# Substitutions in a minibinder against a ProQ/FinO domain protein

The target was the ProQ/FinO domain-containing protein of Rhizobium sp. MHM7A.

Target sequence: MRRSSLAWRRRMAKRLGQQDREAVLDFHKLLAKNHPQTFSDPASPVARLAPLKVGIHRDLCEKYPDVSKKTIRNFVNGYVYHPAYLRLTAVAQTNRIDLEGQVSGVVTEEQAQHSLALMEKHAAERKARQQSKSA

Starting binder: SIVTFSELEKMSDDEIIEEMKKRLVDKGLVDEKTFAKLVKKIKERMKENKSFVDAWYNVYSNVIANGIDAEFLMEDD

All structures and binding outcomes described here were computed rather than measured.

## Ala65→Leu

Binder Ala65, in the fourth helix, made a backbone hydrogen bond to target Arg96. Its replacement by leucine was predicted to stabilize binding, and the mutant became the baseline. Leu65 kept that bond and packed against target Gln111 and His114, probably filling space that a methyl group left empty. Binder Tyr57 and Asn62 also gained contacts, with target Leu118 and Tyr81 respectively.

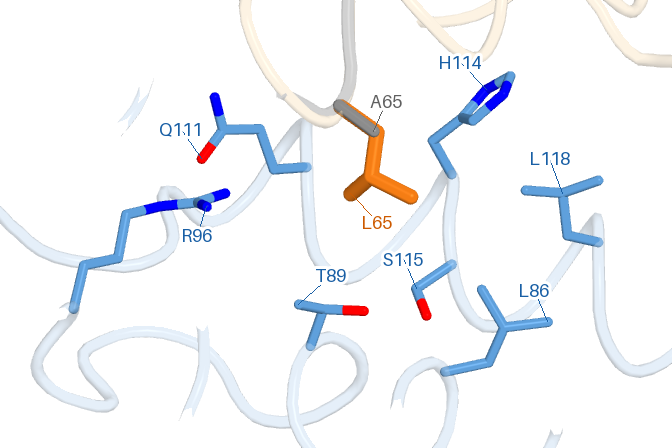
Ala65→Leu, with the old side chain gray, the new one orange, and target residues blue, including Arg96, Gln111 and His114. Dashes in these pictures mark polar contacts in a single prediction; the text goes by what most predictions agree on, which may be fewer bonds.

## Phe5→Leu

Phe5, in the binder's first helix, lay against target Lys121. When leucine was introduced, predicted binding declined, so phenylalanine stayed. Leu5 still touched the lysine, but binder Tyr57 lost contact with target Leu118. A flat ring may better cover the lysine's hydrocarbon stem and support neighboring side chains.

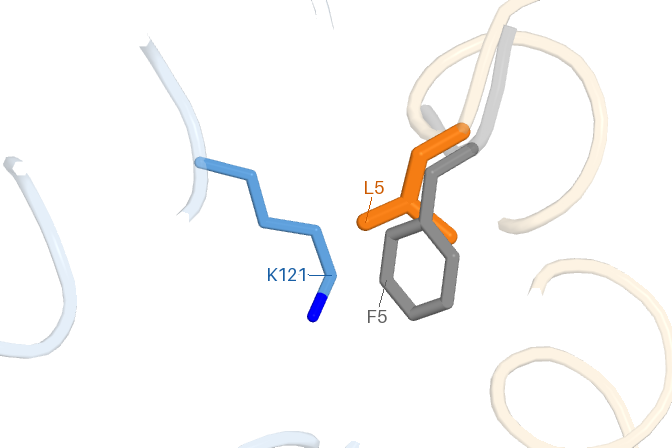
Phe5→Leu beside target Lys121.

## Asn58→Ala

Asn58, in the binder's fourth helix, made a backbone hydrogen bond to target Tyr81. Alanine left modelled binding about the same and was not retained. Ala58 only grazed Tyr81, suggesting that the bond contributed little.

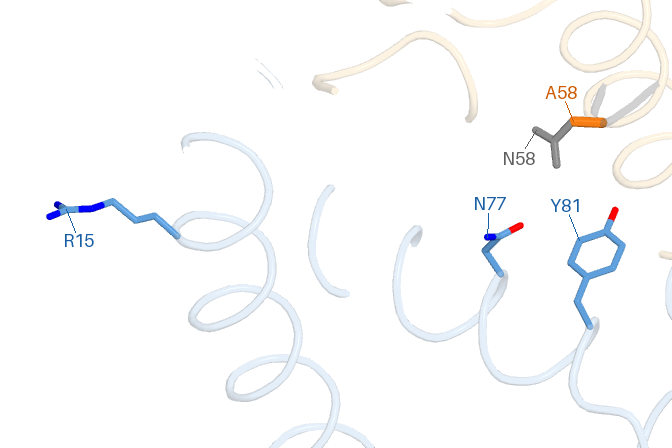
Asn58→Ala near target Arg15, Asn77 and Tyr81.

## Ile68→Val

The binder's loop residue Ile68 rested on target His57. Set against the baseline, the valine mutant was a roughly equivalent binder in the model, and isoleucine stayed. Val68 preserved the contact, so the extra carbon appeared dispensable.

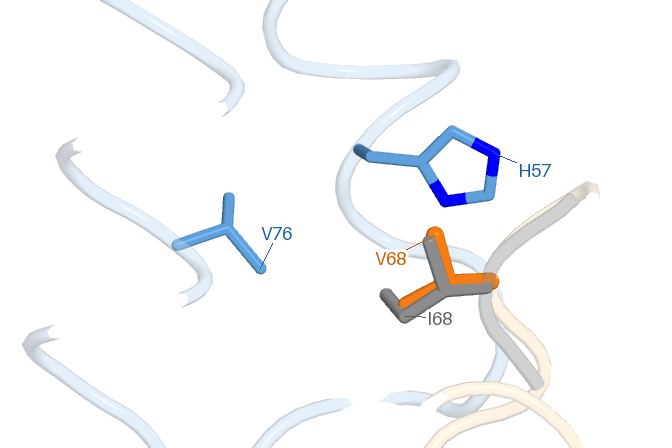
Ile68→Val near target His57 and Val76.

## Lys43→Arg and Met46→His

Neither Lys43, in the binder's third helix, nor Met46, in the following loop, touched the target consistently. With both substituted, the interface was predicted to bind better, and the pair entered the baseline. The new residues made no steady target contact either, and binder Asn62 stopped packing on target Tyr81. The contacts did not explain the gain, nor could either substitution be credited alone.

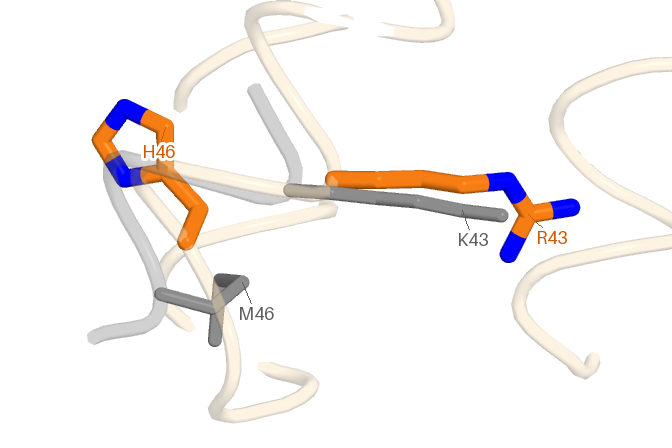
Lys43→Arg and Met46→His, with no target residue close enough to draw.

## Asn58→Phe and Ile64→Phe

In the binder's fourth helix, Asn58 now only brushed target Asn77 and Tyr81, while Ile64 made a backbone hydrogen bond to target Gln111. Bearing both phenylalanines, the binder had essentially unchanged predicted affinity, and the pair was set aside. The binder shifted on the target, with Phe58 meeting target Met12 and Phe64 packing on target Glu110, Gln111 and His114. These added contacts brought no net benefit.

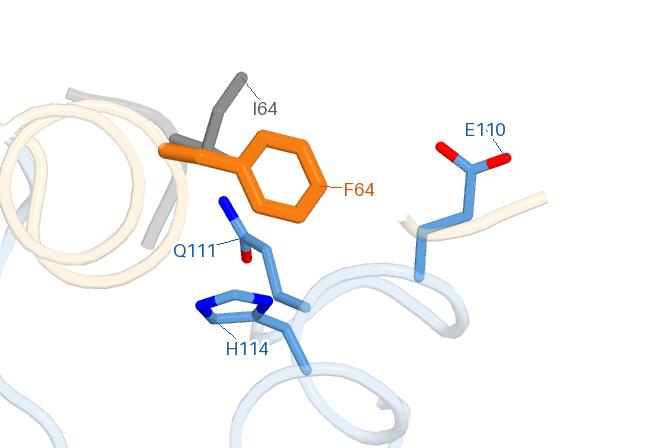
Ile64→Phe in the double mutant, beside target Glu110, Gln111 and His114.

## Ile64→Phe

Binder Ile64, with its backbone bond to target Gln111, was next replaced alone. The substitution was computed to be stabilizing and joined the baseline. Phe64 kept the bond and laid its ring against target Glu110, Gln111 and His114, while binder Leu65 additionally reached target Thr89 and Ser115. The backbone bond to target Gly55 passed from binder Asn66 to Gly67. Broader packing probably explained the gain, which Phe58 had apparently offset in the double mutant.

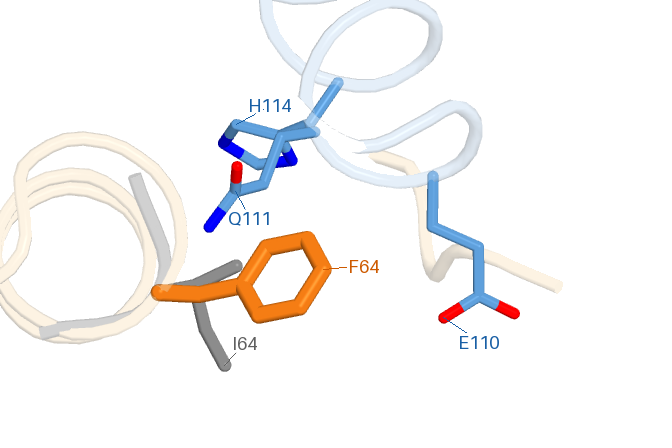
Ile64→Phe alone, beside target Glu110, Gln111 and His114.

## Val53→Leu

Val53, in the binder's fourth helix, had no steady target contact. When it became leucine, predicted binding fell sharply, and valine was kept. Leu53 also stayed off the target, yet binder Ser1 and Ile2 lost their hold on target Glu110, and Ile2 left target Gln113. New hydrogen bonds from binder Asn62 and Asn66 did not compensate. The larger side chain may have disturbed the binder's own packing and displaced its N-terminus.

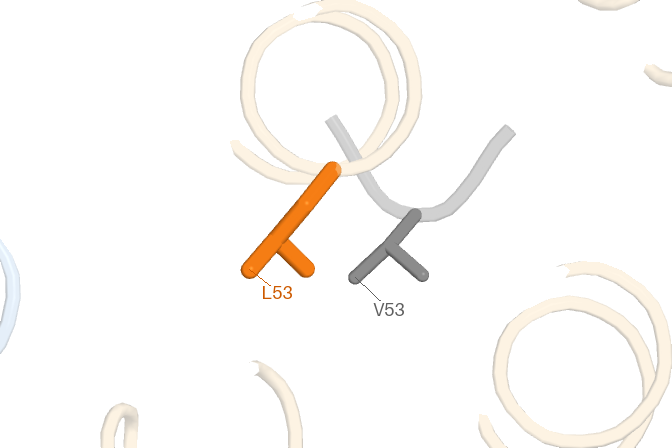
Val53→Leu, with no target residue near enough to show.

## Gly67→His

Binder Gly67, in a loop, was hydrogen-bonded backbone to backbone with target Gly55. Histidine greatly weakened modelled binding and was discarded. His67 packed on target Val54, but the backbone bond was gone. Glycine probably allowed a close approach or a loop conformation that this bulky residue could not manage.

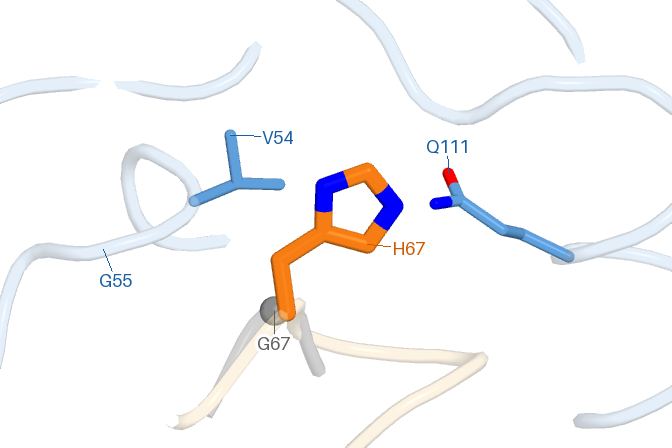
Gly67→His near target Val54, Gly55 and Gln111.

## Leu65→Tyr

Binder Leu65 packed among target Thr89, Gln111, His114 and Ser115, its backbone bonded to target Arg96. The tyrosine mutant was predicted to be a far weaker binder, so leucine remained. Tyr65 touched target Glu110, Gln111 and His114 but lost the other contacts, and neighboring Phe64 lost its bond to target Gln111. The site seemed to have room for more than alanine, though not for a long, rigid ring.

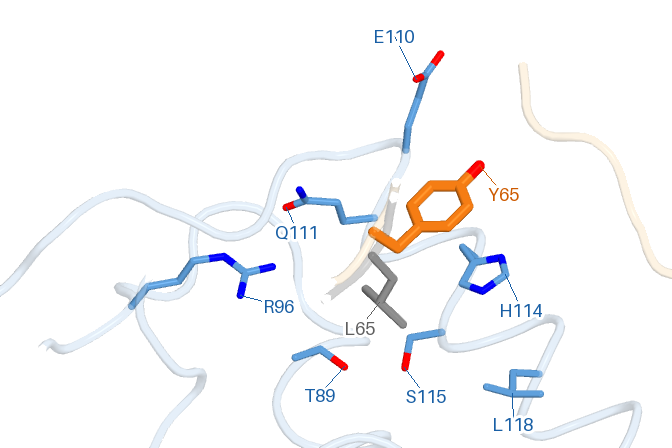
Leu65→Tyr among target residues including Thr89, Arg96, Gln111, His114 and Ser115.

## Asp31→Ser

Asp31 occupied a binder loop without lasting target contact. With serine there, the modelled interface bound no differently, and the baseline stood. Ser31 was equally uninvolved, so the lost charge apparently mattered little.

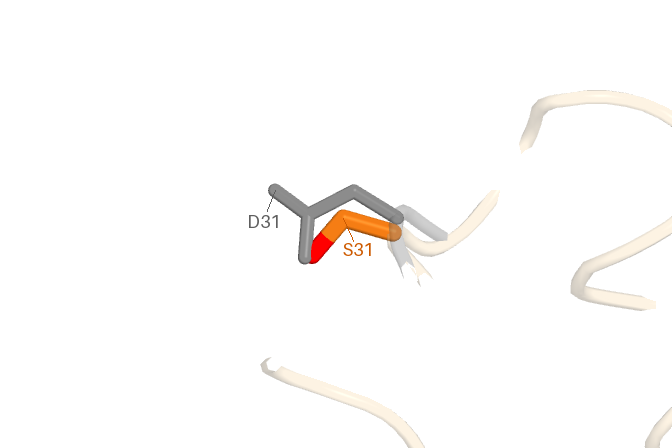
Asp31→Ser, with no target residue within drawing range.

## Tyr60→Arg

Tyr60, in the binder's fourth helix, packed on target His114. Bearing arginine instead, the binder was predicted to bind much less strongly, and tyrosine was retained. Arg60 still reached the histidine, but binder Ser1 lost its backbone bond to target Glu110. A flexible, charged side chain was probably a poor stand-in for an aromatic ring against the imidazole.

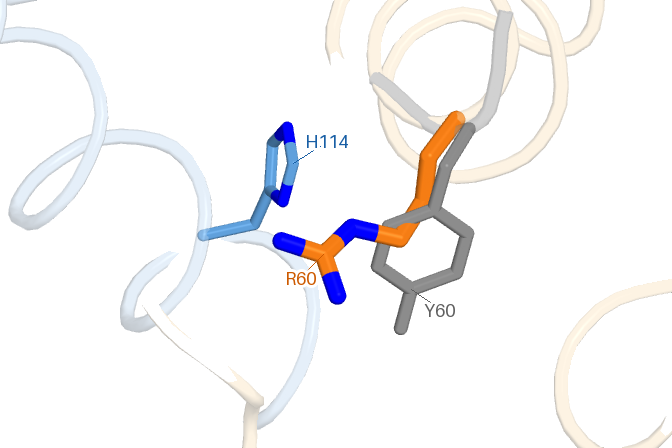
Tyr60→Arg beside target His114.

## Phe5→Asp and Tyr60→Leu

Binder Phe5 and Tyr60 rested on target Lys121 and His114, respectively. Substituting both was predicted to destabilize binding, and neither change was kept. Leu60 maintained its contact, but Asp5 made no steady one, despite the lysine's opposite charge. The binder's N-terminus also released target Glu110 and Gln113, and a new salt bridge from binder Lys50 to target Glu125 did not make up the deficit. The loss of either ring, or both, may have been responsible.

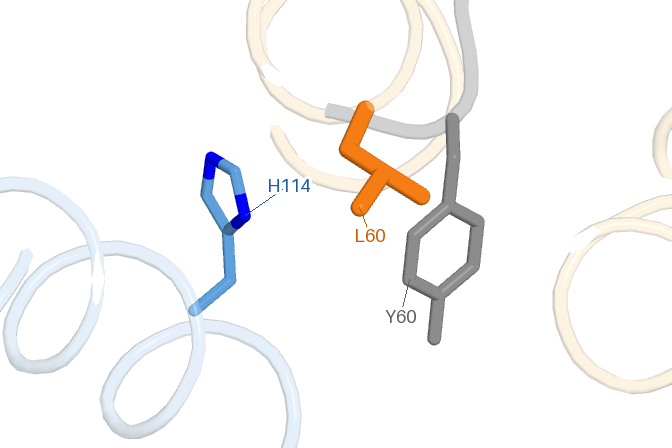
Tyr60→Leu in the double mutant, beside target His114.

## Glu75→Asp

Glu75, in the binder's C-terminal loop, formed a salt bridge with target Lys69 and a backbone bond to target Arg73. When aspartate was introduced, computed binding held steady, and glutamate stayed. The shorter Asp75 kept only the backbone bond, suggesting that the salt bridge was worth little.

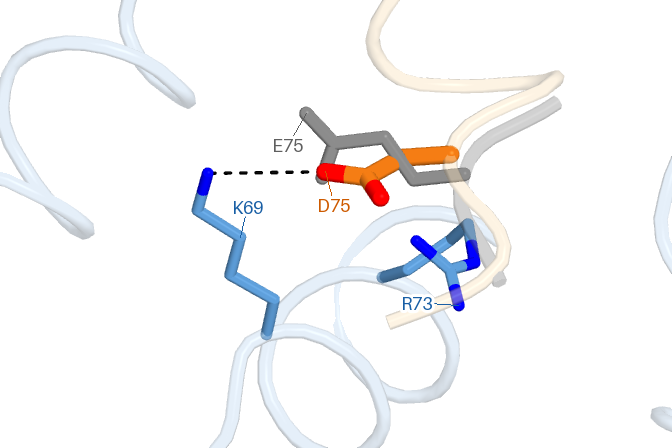
Glu75→Asp near target Lys69 and Arg73.

## Phe5→Tyr and Ser51→Ala

Binder Phe5 lay on target Lys121, while Ser51, in the fourth helix, had no steady target contact. Together, the substitutions left predicted binding much as it was and were not adopted. Tyr5 preserved the packing, consistent with a preference for a ring, and Ala51 stayed uninvolved. Binder Asp54 lost both a salt bridge to target Lys121 and an unfavorable approach to target Glu125, effects that may have cancelled.

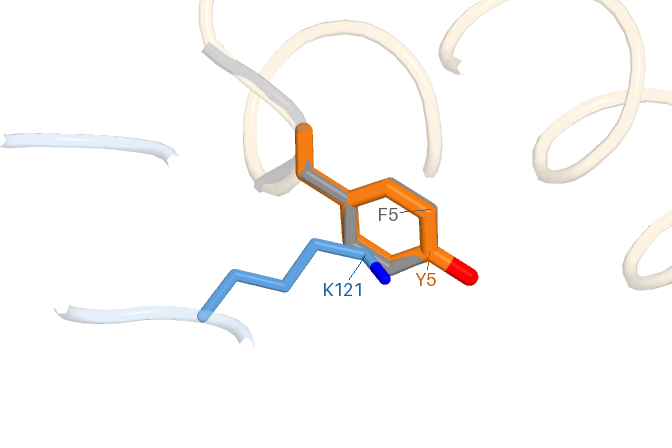
Phe5→Tyr, from the mutant also bearing Ser51→Ala, beside target Lys121.

## Phe5→Tyr and Asn62→Gly

The substitution of binder Phe5, against target Lys121, was now paired with one at binder Asn62, which skimmed target Asn77 and Val80. The mutant was a comparable binder in the model, leaving the baseline in place. Tyr5 again packed on the lysine, and Gly62 scarcely reached target Tyr81. Binder Asp54 again lost its charged contacts, while binder Lys27 gained a salt bridge to target Glu110, with no evident net effect.

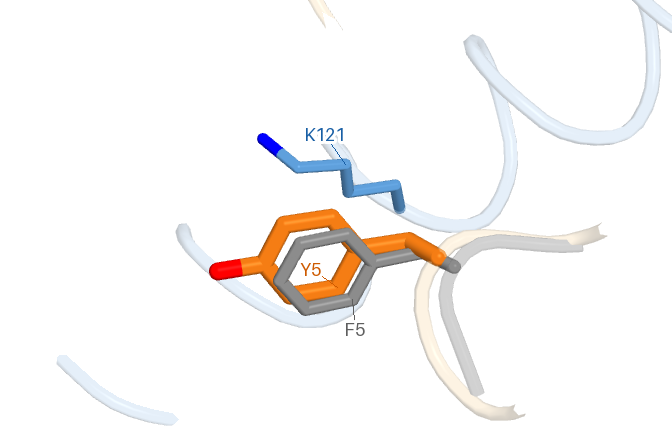
Phe5→Tyr, from the mutant also bearing Asn62→Gly, beside target Lys121.

## The resulting design

The best design carried Lys43→Arg, Met46→His, Ile64→Phe and Ala65→Leu. It was predicted to bind far better than the starting binder, with a confidently modelled interface.

Final binder: SIVTFSELEKMSDDEIIEEMKKRLVDKGLVDEKTFAKLVKKIRERHKENKSFVDAWYNVYSNVFLNGIDAEFLMEDD

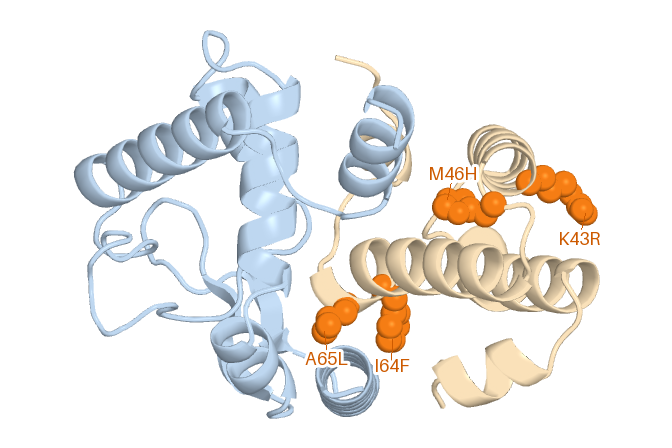
The final complex, with the target pale blue, the binder pale orange, and side chains that differ from the start as orange spheres.

## What the target favors

The predictions favored close packing along the target helix running from Glu110 to Lys121. On the binder, this meant phenylalanine at 64, leucine at 65, tyrosine at 60 against target His114, and an aromatic ring at 5 against target Lys121. Binder Ile2 and Tyr57 extended this surface, and glycine at 67 suited backbone pairing with target Gly55. Arg43 and His46 were favored as a pair, for reasons the contacts left unclear.

In a second patch, isoleucine or valine at binder position 68 covered target His57. Binder Phe72 packed among target His57, Cys61, Ile72 and Arg73, while binder Asp69 and Asp77 paired with target Arg58 and Arg73, although those three binder positions were never varied.

The models argued against tyrosine at 65, histidine at 67, arginine at 60 and leucine at 5. They also disfavored enlarging Val53 to leucine, even though that position made no steady contact with the target.